Substitutions in an antibody Fv against a Bacillaceae HTH cro/C1-type domain-containing protein

The starting design was an antibody Fv that met its target, an HTH cro/C1-type domain-containing protein from Bacillaceae, with both variable domains. All effects described here were computed from the interfaces of predicted structures, and neither structures nor outcomes were measured.

Target sequence: MVDNKLKELRLRRGISISELARRSGLNRVTISNIENKRVIPTLESAFAISRELETQIEVIFFEIGVNHDLLNGKVVTNQ

Starting design: VH: EVQLQQSGTVLARPGASVKMSCEASGYTFTNHTIHWVKQRPGQGLEWIGAIYPGYGYISYIQKFKGKAKLTAVTSTTSVYMELSSLTNEDSAVYYCTLRVGPLYLAYWGQGTLVTVSA VL: EIVLTQSPVTLSVTPGDSVSLSCRASRDVLQYLHWFQQTSHESPRLLIKYASKLMSGIPSRFSGSGSGTDFTLSINSVETEDFGMYFCQQSFFTHNTFGGGTKLEIK

Predicted starting complex, target first:
């Protein structure tokens, strides 16, 4: 499940939904739906948002409940 | 076991190009980004850019756009960095490093020393 | 543009001393700050991720704290293998940035 901090990070930058839409090339409805978690963004949309917020994509968009230390299907102990 | 094996020392002339390699093993090559870091002798670490082999995504810091070129070959699980128009400023150790999890660089290659001299 | 400023530049200590190394970010990076150790002629080694989470296999004498713009790496009772360079690195902004480093050396 992919979740996001888009609303929080956008507001931290002082950027309106309309402004982010203009900068990213996305429409306002798309940004609103993404930040309200109604849709999962396409990869292209996620990269566009990441670039305009100057924030790494994994800070903005992330998977809940996934162990990020798994490599090759094995649990990597990283306590 | 994750390993990043880098190619050997390069001696080059000013104006030439060099292409170095980073062969990855022990993980699913297309699922993670490989990052490149420069370190001049006695100096700190400087991030160059990253490549995501699974999507072909490539990013560079502005300073290295046009200087560095990243490519990946999935069949050999290898990433390459080519440096062009070499100058003395390019003399450094270059590391490849693997991002594990969303935001940290956990595994590092042994480094490739590039020396540019007339 | 984000700058990470590490202080002190050099820290001279005797084994057994406890020390703190500072990293200050010019912009808020939340908890997305990591610490690396680099001993002579080796690749950097990740010690701490996300400001305070100790990597597996790193001795518990290392700890990290801070968030936002002010971060600290602490070493309780320095051991001889701890001497070398320490770098902080931020991963909040799109381009990763390293600090200039702190050299931990034997007095």
């Amino acid at each position: 499940m992919v979740d996001n901090k888009l609303k929080e990070l956008r507001l931290r930058r002082g950027i309106s939904i309309s402004e982010l839409a203009r900068r990213s090339g996305l429409n306002r409805v798309t940004i609103s739906n993404i930040e309200n978690k109604r849709v999962i963004p396409t990869l292209e949309s996620a990269f566009a948002i990441s670039r305009e917020l100057e924030t790494q994509i994994e800070v903005i968009f992330f998977e809940i409940g996934v162990n990020h230390d798994l490599l090759n299907g094995k649990v990597v102990t990283n306590q | 076991e994750v390993q990043l094996q880098q190619s050997g020392t390069v001696l080059a002339r000013p104006g030439a190009s060099v292409k170095m390699s980073c062969e990855a093993s022990g993980y699913t090559f297309t699922n993670h980004t490989i990052h490149w870091v420069k370190q001049r002798p006695g100096q700190g670490l400087e991030w160059i850019g990253a490549i995501y082999p699974g999507y072909g995504y490539i990013s560079y810091i502005q300073k290295f756009k046009g200087k560095a070129k990243l490519t990946a070959v999935t069949s050999t699980t290898s990433v390459y960095m080519e440096l062009s128009s070499l100058t003395n400023e390019d003399s450094a150790v270059y590391y490849c490093t693997l991002r594990v999890g969303p935001l940290y660089l956990a595994y590092w290659g042994q480094g490739t020393l590039v020396t540019v001299s007339a | 543009e984000i700058v990470l400023t590490q202080s002190p530049v050099t820290l001279s200590v005797t084994p057994g001393d406890s020390v703190s190394l500072s990293c200050r970010a010019s912009r808020d990076v939340l908890q997305y700050l990591h610490w690396f150790q680099q001993t002579s002629h080796e690749s950097p080694r990740l010690l701490i991720k996300y400001a305070s989470k100790l990597m597996s296999g790193i001795p518990s004498r290392f700890s990290g704290s801070g968030s936002g713009t002010d971060f600290t790496l602490s070493i309780n009772s320095v051991e001889t293998e701890d001497f070398g360079m320490y770098f902080c690195q931020q991963s909040f902004f799109t381009h990763n940035t390293f600090g200039g480093g702190t050299k931990l050396e034997i007095k």

Numbering is sequential along each chain. Binder residues are marked VH or VL, and unmarked residues belong to the target. CDR-H2 lay against the helix bearing Leu43 and Phe47, while CDR-H3 and CDR-L3 converged on the stretch from Glu54 to Val59. CDR-L1 reached Lys5 and Arg12.

The first variant, VL T94Y/N96Y, replaced a threonine that paired backbones with Glu54 and an asparagine hydrogen-bonded to Gln56. It was predicted to be strongly affinity-reducing. No reliable binding arrangement emerged, perhaps because the two rings could not fit beside this target loop.

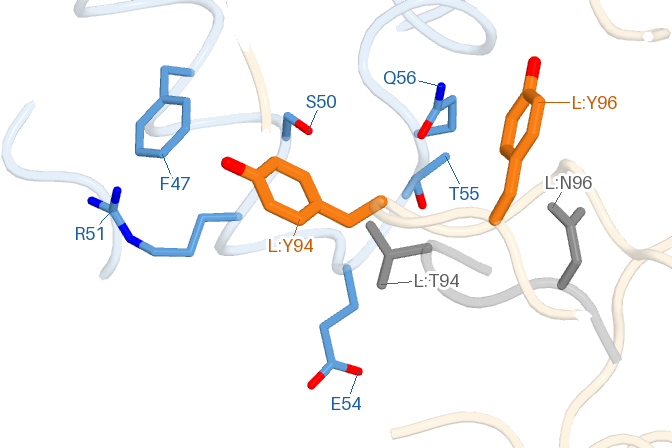
VL T94Y/N96Y near target Glu54, Thr55 and Gln56, with old side chains gray, new ones orange and target residues blue. The close-ups each come from a single predicted structure, whose polar contacts are dashed; the description keeps to bonds found in a majority of the models.

VH R99Q was combined with VL L30D. The arginine had bonded to Gln56 and formed a salt bridge with Glu58, while the leucine only grazed Arg12. Scoring suggested better binding, and both substitutions were carried forward. VH Gln99 hydrogen-bonded to Glu58, VL Asp30 formed a salt bridge with Lys5, and VL Asp28 and VL Phe92 gained contacts with Arg12. An acid plausibly suited this basic patch, although neither substitution was tested alone.

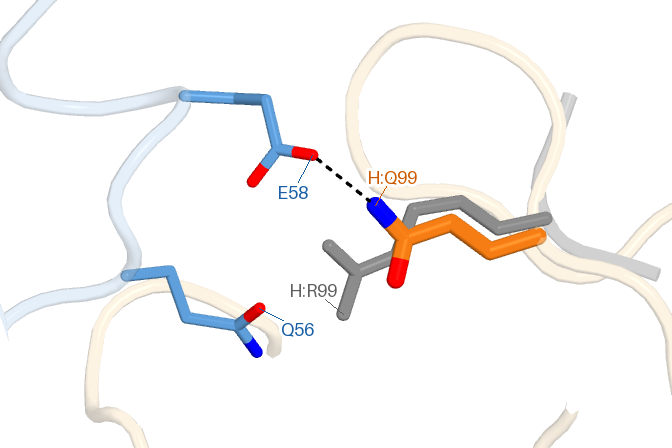
VH R99Q with target Gln56 and Glu58.

VH L103T with VL S91Y altered a leucine resting on Gln56, Glu58 and Val59 and a serine with a backbone hydrogen bond to Gln56. The binder was expected to bind much less tightly. The threonine hardly reached the target, and although the tyrosine lay against Gln56, VL Phe93 and VL Asn96 lost their bonds to that residue. Lost nonpolar packing and crowding may both have contributed.

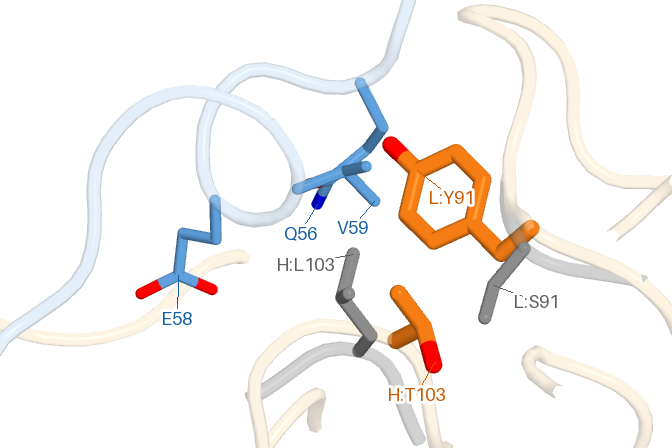
VH L103T and VL S91Y with target Gln56, Glu58 and Val59.

In VH Y55R/G101R, the tyrosine had covered Leu43 and Phe47, and the glycine had brushed His68, Asp69 and Leu70. If tested, this variant should come out about level with the best design so far, which was retained. VH Arg55 kept only Leu43 and VH Arg101 met His68, while neighboring residues both gained and lost packing. These changes may have offset each other.

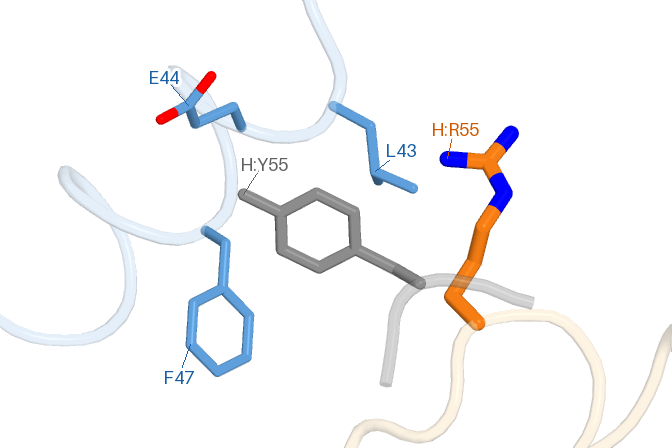
VH Y55R with target Leu43, Glu44 and Phe47.

VL Y50K/F92H changed a tyrosine with no stable contact and a phenylalanine nestled against Leu9, Arg12, Thr55 and Val59. The pair weakened predicted affinity. The lysine made no lasting contact, and the histidine kept the backbone pairing with Gln56 but none of the packing. A polar ring probably suited this partly hydrophobic patch less well.

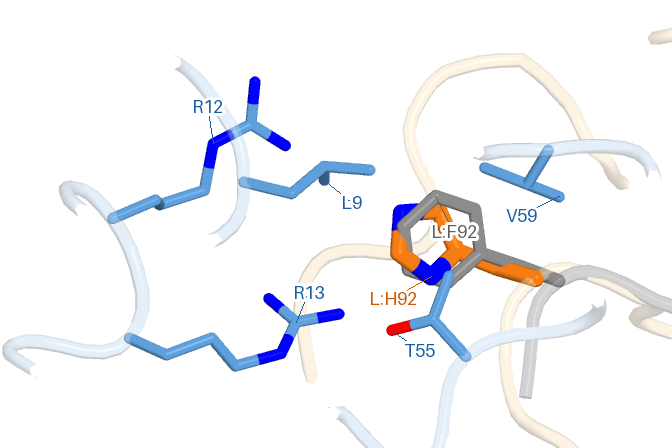
VL F92H with target Leu9, Arg12, Thr55 and Val59.

VH T33H with VL S52N changed two residues that had no steady hold on the target. Against the best design so far, the variant won on predicted affinity, and both substitutions were kept. VH His33 packed against Phe47 and hydrogen-bonded to Glu58, and VH Gln99 gained a bond to Gln56 as VL Phe93 and VL Asn96 lost theirs. VL Asn52 stayed clear of the target, so the histidine, which offers both a ring and a hydrogen-bond donor, was the likelier contributor.

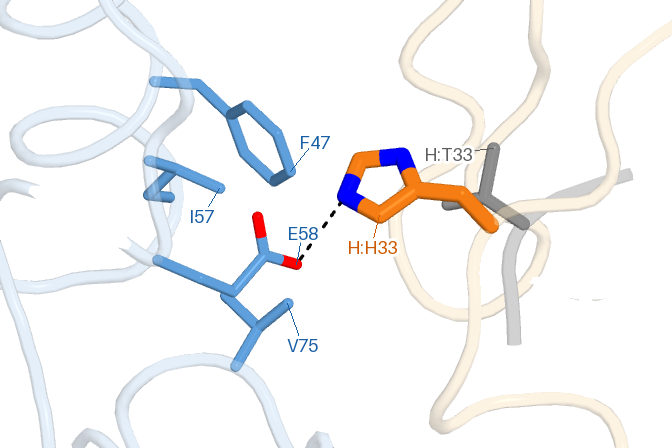
VH T33H with target Phe47 and Glu58.

VH Y52A/G101Q removed a ring lying on Phe47 and enlarged a glycine that skimmed His68. The pair was computed to be strongly affinity-reducing. Neither new residue held a contact, the binder shifted, and VH His33 lost Phe47 and Glu58. The tyrosine may have supported the neighboring contacts as well as its own.

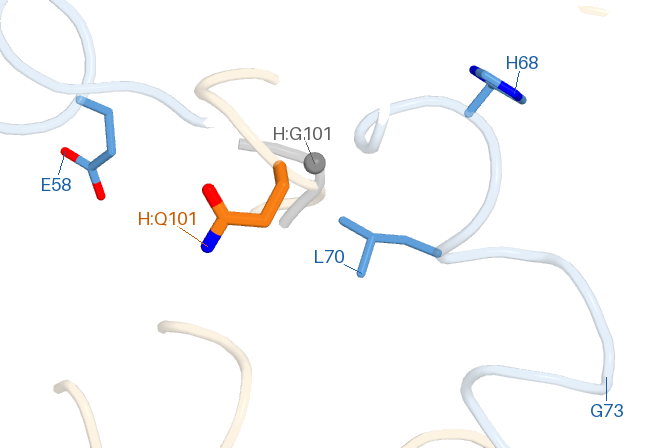
VH G101Q with target Glu58, His68, Leu70 and Gly73.

VH Y52D/Y57A replaced two tyrosines that both rested on Phe47. Scoring suggested much poorer binding. Neither replacement engaged the target, and VH His33 again disengaged. CDR-L3 regained hydrogen bonds to Gln56, but these apparently could not make up for the lost aromatic packing.

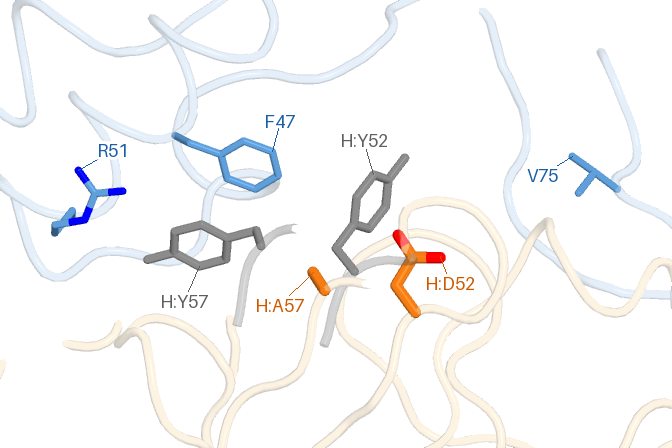
VH Y52D/Y57A with target Phe47, Arg51 and Val75.

VH L103F with VL D28E enlarged the leucine on Gln56, Glu58 and Val59 and lengthened an aspartate that held Arg12 through a salt bridge, packing and a backbone hydrogen bond. The binder was expected to bind less tightly. The phenylalanine lost Gln56 and the glutamate only grazed Arg12, suggesting that preserving hydrophobicity or charge was insufficient without the same shape.

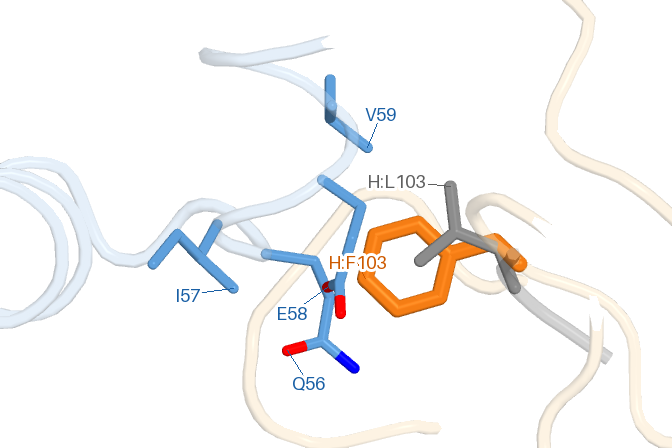
VH L103F with target Gln56, Glu58 and Val59.

VL D28Y/K49N changed the same aspartate and a framework lysine that formed a salt bridge with Asp69. If tested, it should fall behind the best design so far. The tyrosine merely packed against Arg12, the asparagine lost contact, and VL Asp30 switched from Arg12 to Lys5. Poorer charge pairing was the likely cost.

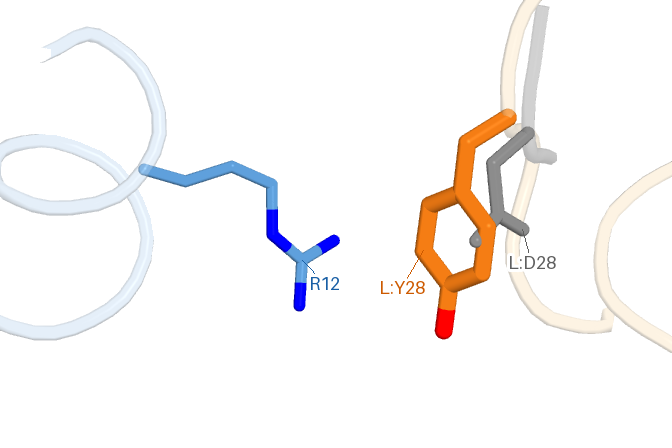
VL D28Y with target Arg12.

VH L103P with VL F92S changed the two hydrophobic residues that shared Val59. The pair greatly weakened predicted affinity. The proline retained the leucine's partners, but the serine kept only the backbone pairing with Gln56, and VL Tyr32 lost its bond to Lys5. As with histidine at VL position 92, the lost phenylalanine packing offered a plausible explanation.

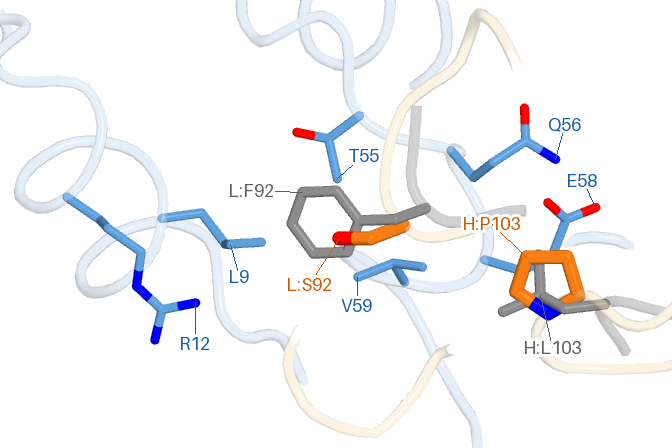
VL F92S and VH L103P with target Leu9, Arg12, Thr55, Gln56, Glu58 and Val59.

VL S91G/T94S trimmed a serine lightly touching Gln56 and Val59 and a threonine that paired backbones with Glu54 and packed against Glu54 and Thr55. The variant lost heavily on predicted affinity. VL Ser94 kept the pairing and bonded to the Thr55 backbone, but the packing disappeared, as did the bond from VH Gln99 to Gln56. Added loop flexibility from the glycine may have compounded these modest losses.

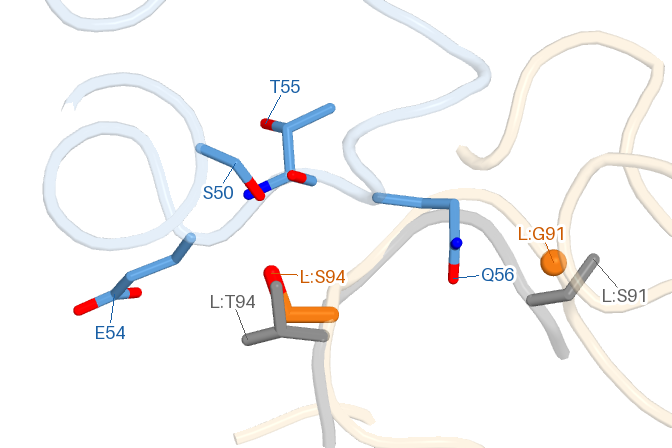
VL S91G/T94S with target Glu54, Thr55 and Gln56.

VH Y55F with VL H95V changed a tyrosine lying across Leu43, Glu44 and Phe47 and a histidine without stable target contact. The pair was predicted to be affinity-enhancing and was carried forward. The phenylalanine kept the same partners and the valine gained none, so the contacts did not explain the improvement.

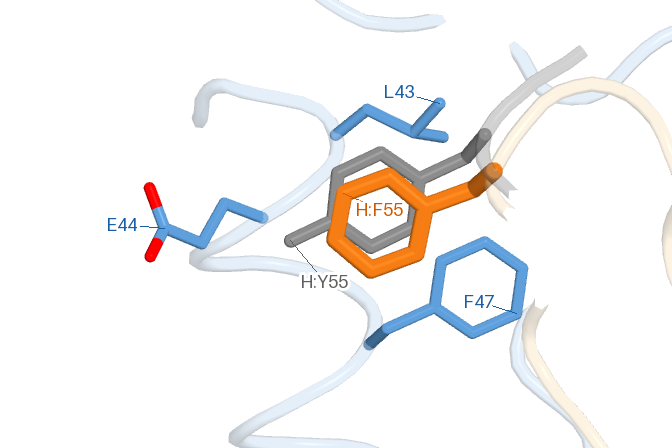
VH Y55F with target Leu43, Glu44 and Phe47.

VH I58L/L103F altered an isoleucine at the edge of Arg51 and the leucine on Gln56, Glu58 and Val59. Scoring suggested much poorer binding. Neither new residue held a steady contact, and VL Tyr32 lost its bond to Lys5. Together with the earlier VH Phe103 variant, this suggested that the ring fitted less well than leucine.

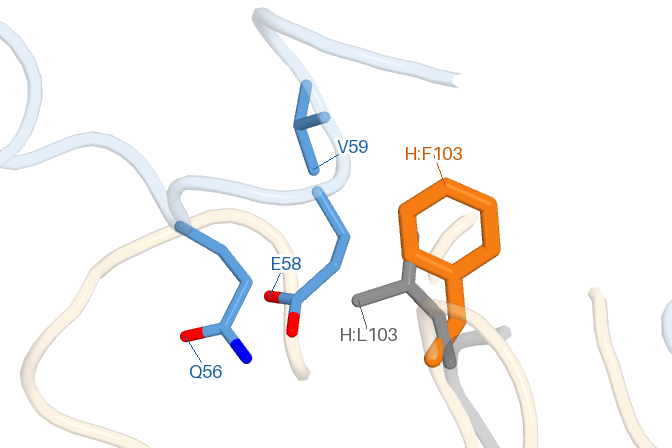
VH L103F with target Gln56, Glu58 and Val59.

In VH Y27R/G101H, the tyrosine had just reached Leu71, and the glycine had skimmed Asp69 and Gly73. The binder was expected to bind about as tightly, and the best design so far was retained. The arginine packed against Leu71 and the histidine grazed Glu58 and His68, while VH Tyr52 lost Val75 and VH Gln99 lost its bond to Glu58. The peripheral gain may have balanced those losses.

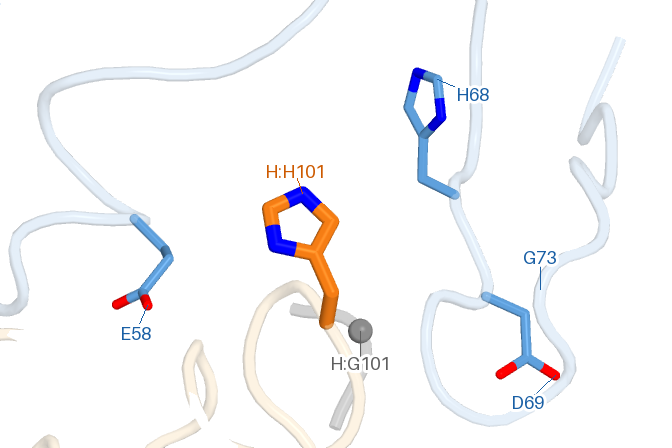
VH G101H with target Glu58, His68, Asp69 and Gly73.

VH H33L/Y52I replaced the histidine on Phe47 and Glu58 and the tyrosine on Phe47 and Val75. If tested, it should come out far behind the best design so far. The leucine made no stable contact, the isoleucine kept only Phe47, and VH Gln99 lost its bond to Gln56. Aliphatic side chains apparently could not supply the rings' reach or the histidine's hydrogen bond.

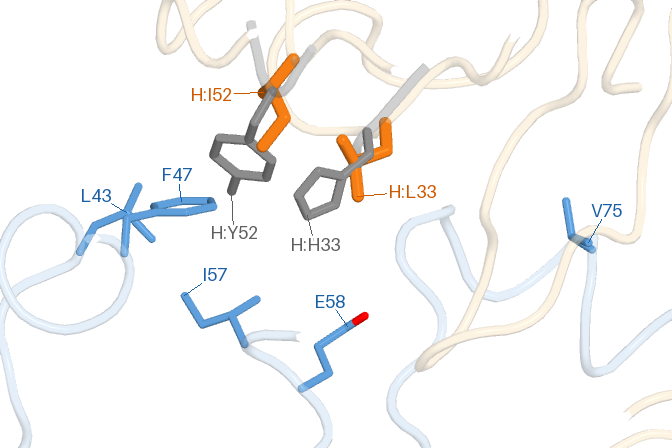
VH H33L/Y52I with target Phe47, Glu58 and Val75.

VH Y52I/L103H changed that tyrosine again, along with the leucine on Gln56, Glu58 and Val59. The pair greatly weakened predicted affinity. VH His103 packed against Glu58 and Val59 and bonded to the Glu58 backbone, but lost Gln56. VH Ile52 kept only Phe47, which VH His33 no longer contacted, again suggesting that the tyrosine supported its neighbor.

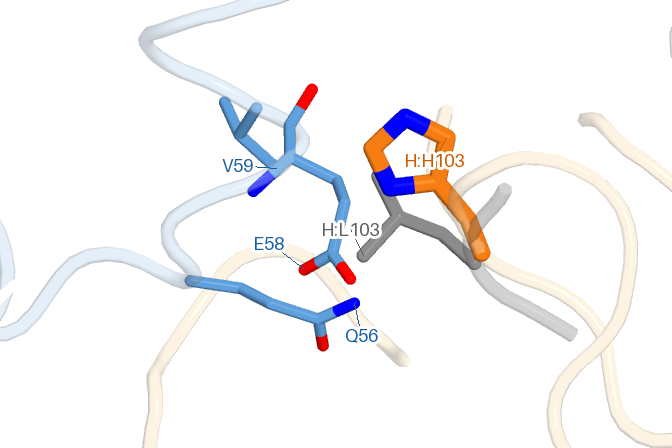
VH L103H with target Gln56, Glu58 and Val59.

The best design overall carried VH T33H/Y55F/R99Q and VL L30D/S52N/H95V. It was predicted to bind far better than the starting design, with a confidently modelled interface.

Final design: VH: EVQLQQSGTVLARPGASVKMSCEASGYTFTNHHIHWVKQRPGQGLEWIGAIYPGFGYISYIQKFKGKAKLTAVTSTTSVYMELSSLTNEDSAVYYCTLQVGPLYLAYWGQGTLVTVSA VL: EIVLTQSPVTLSVTPGDSVSLSCRASRDVDQYLHWFQQTSHESPRLLIKYANKLMSGIPSRFSGSGSGTDFTLSINSVETEDFGMYFCQQSFFTVNTFGGGTKLEIK

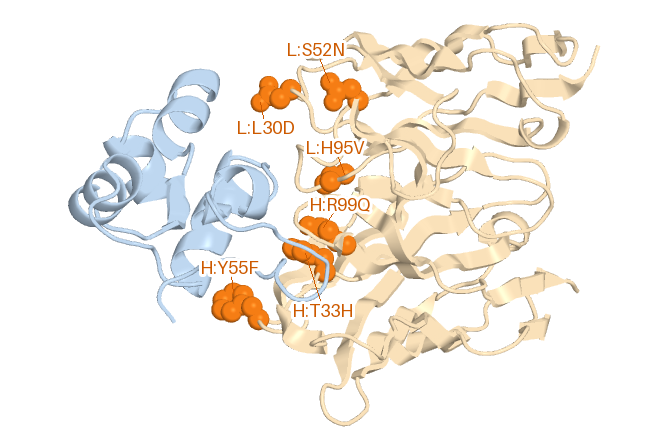
The whole final complex, with the target pale blue, the binder pale orange and side chains that differ from the start as orange spheres.

Overall, the predictions favored a cluster of rings around Phe47, formed by VH His33, VH Tyr52, VH Phe55 and VH Tyr57. They favored neutral hydrogen-bond donors at VH positions 33 and 99 for the Gln56 and Glu58 region, with VH Leu103 and VL Phe92 providing nonpolar packing around Val59. The basic patch at Lys5 and Arg12 was best served by aspartates at VL positions 28 and 30, although like charges remained close in the final model, with VL Asp30 near Glu8 and VL Arg27 near Arg13. Backbone pairing with Gln56 and Glu54 came from VL Phe92 and VL Thr94, but did not suffice when their side-chain packing was lost.

The predictions disfavored removing the ring at VH position 52, replacing VH Leu103 or VL Asp28, making VL position 92 polar, and making the CDR-L3 side chains at positions 91, 94 and 96 bulkier. Trimming VL positions 91 and 94 together was also unfavorable. Because every variant combined two substitutions, these preferences for individual positions remain inferences.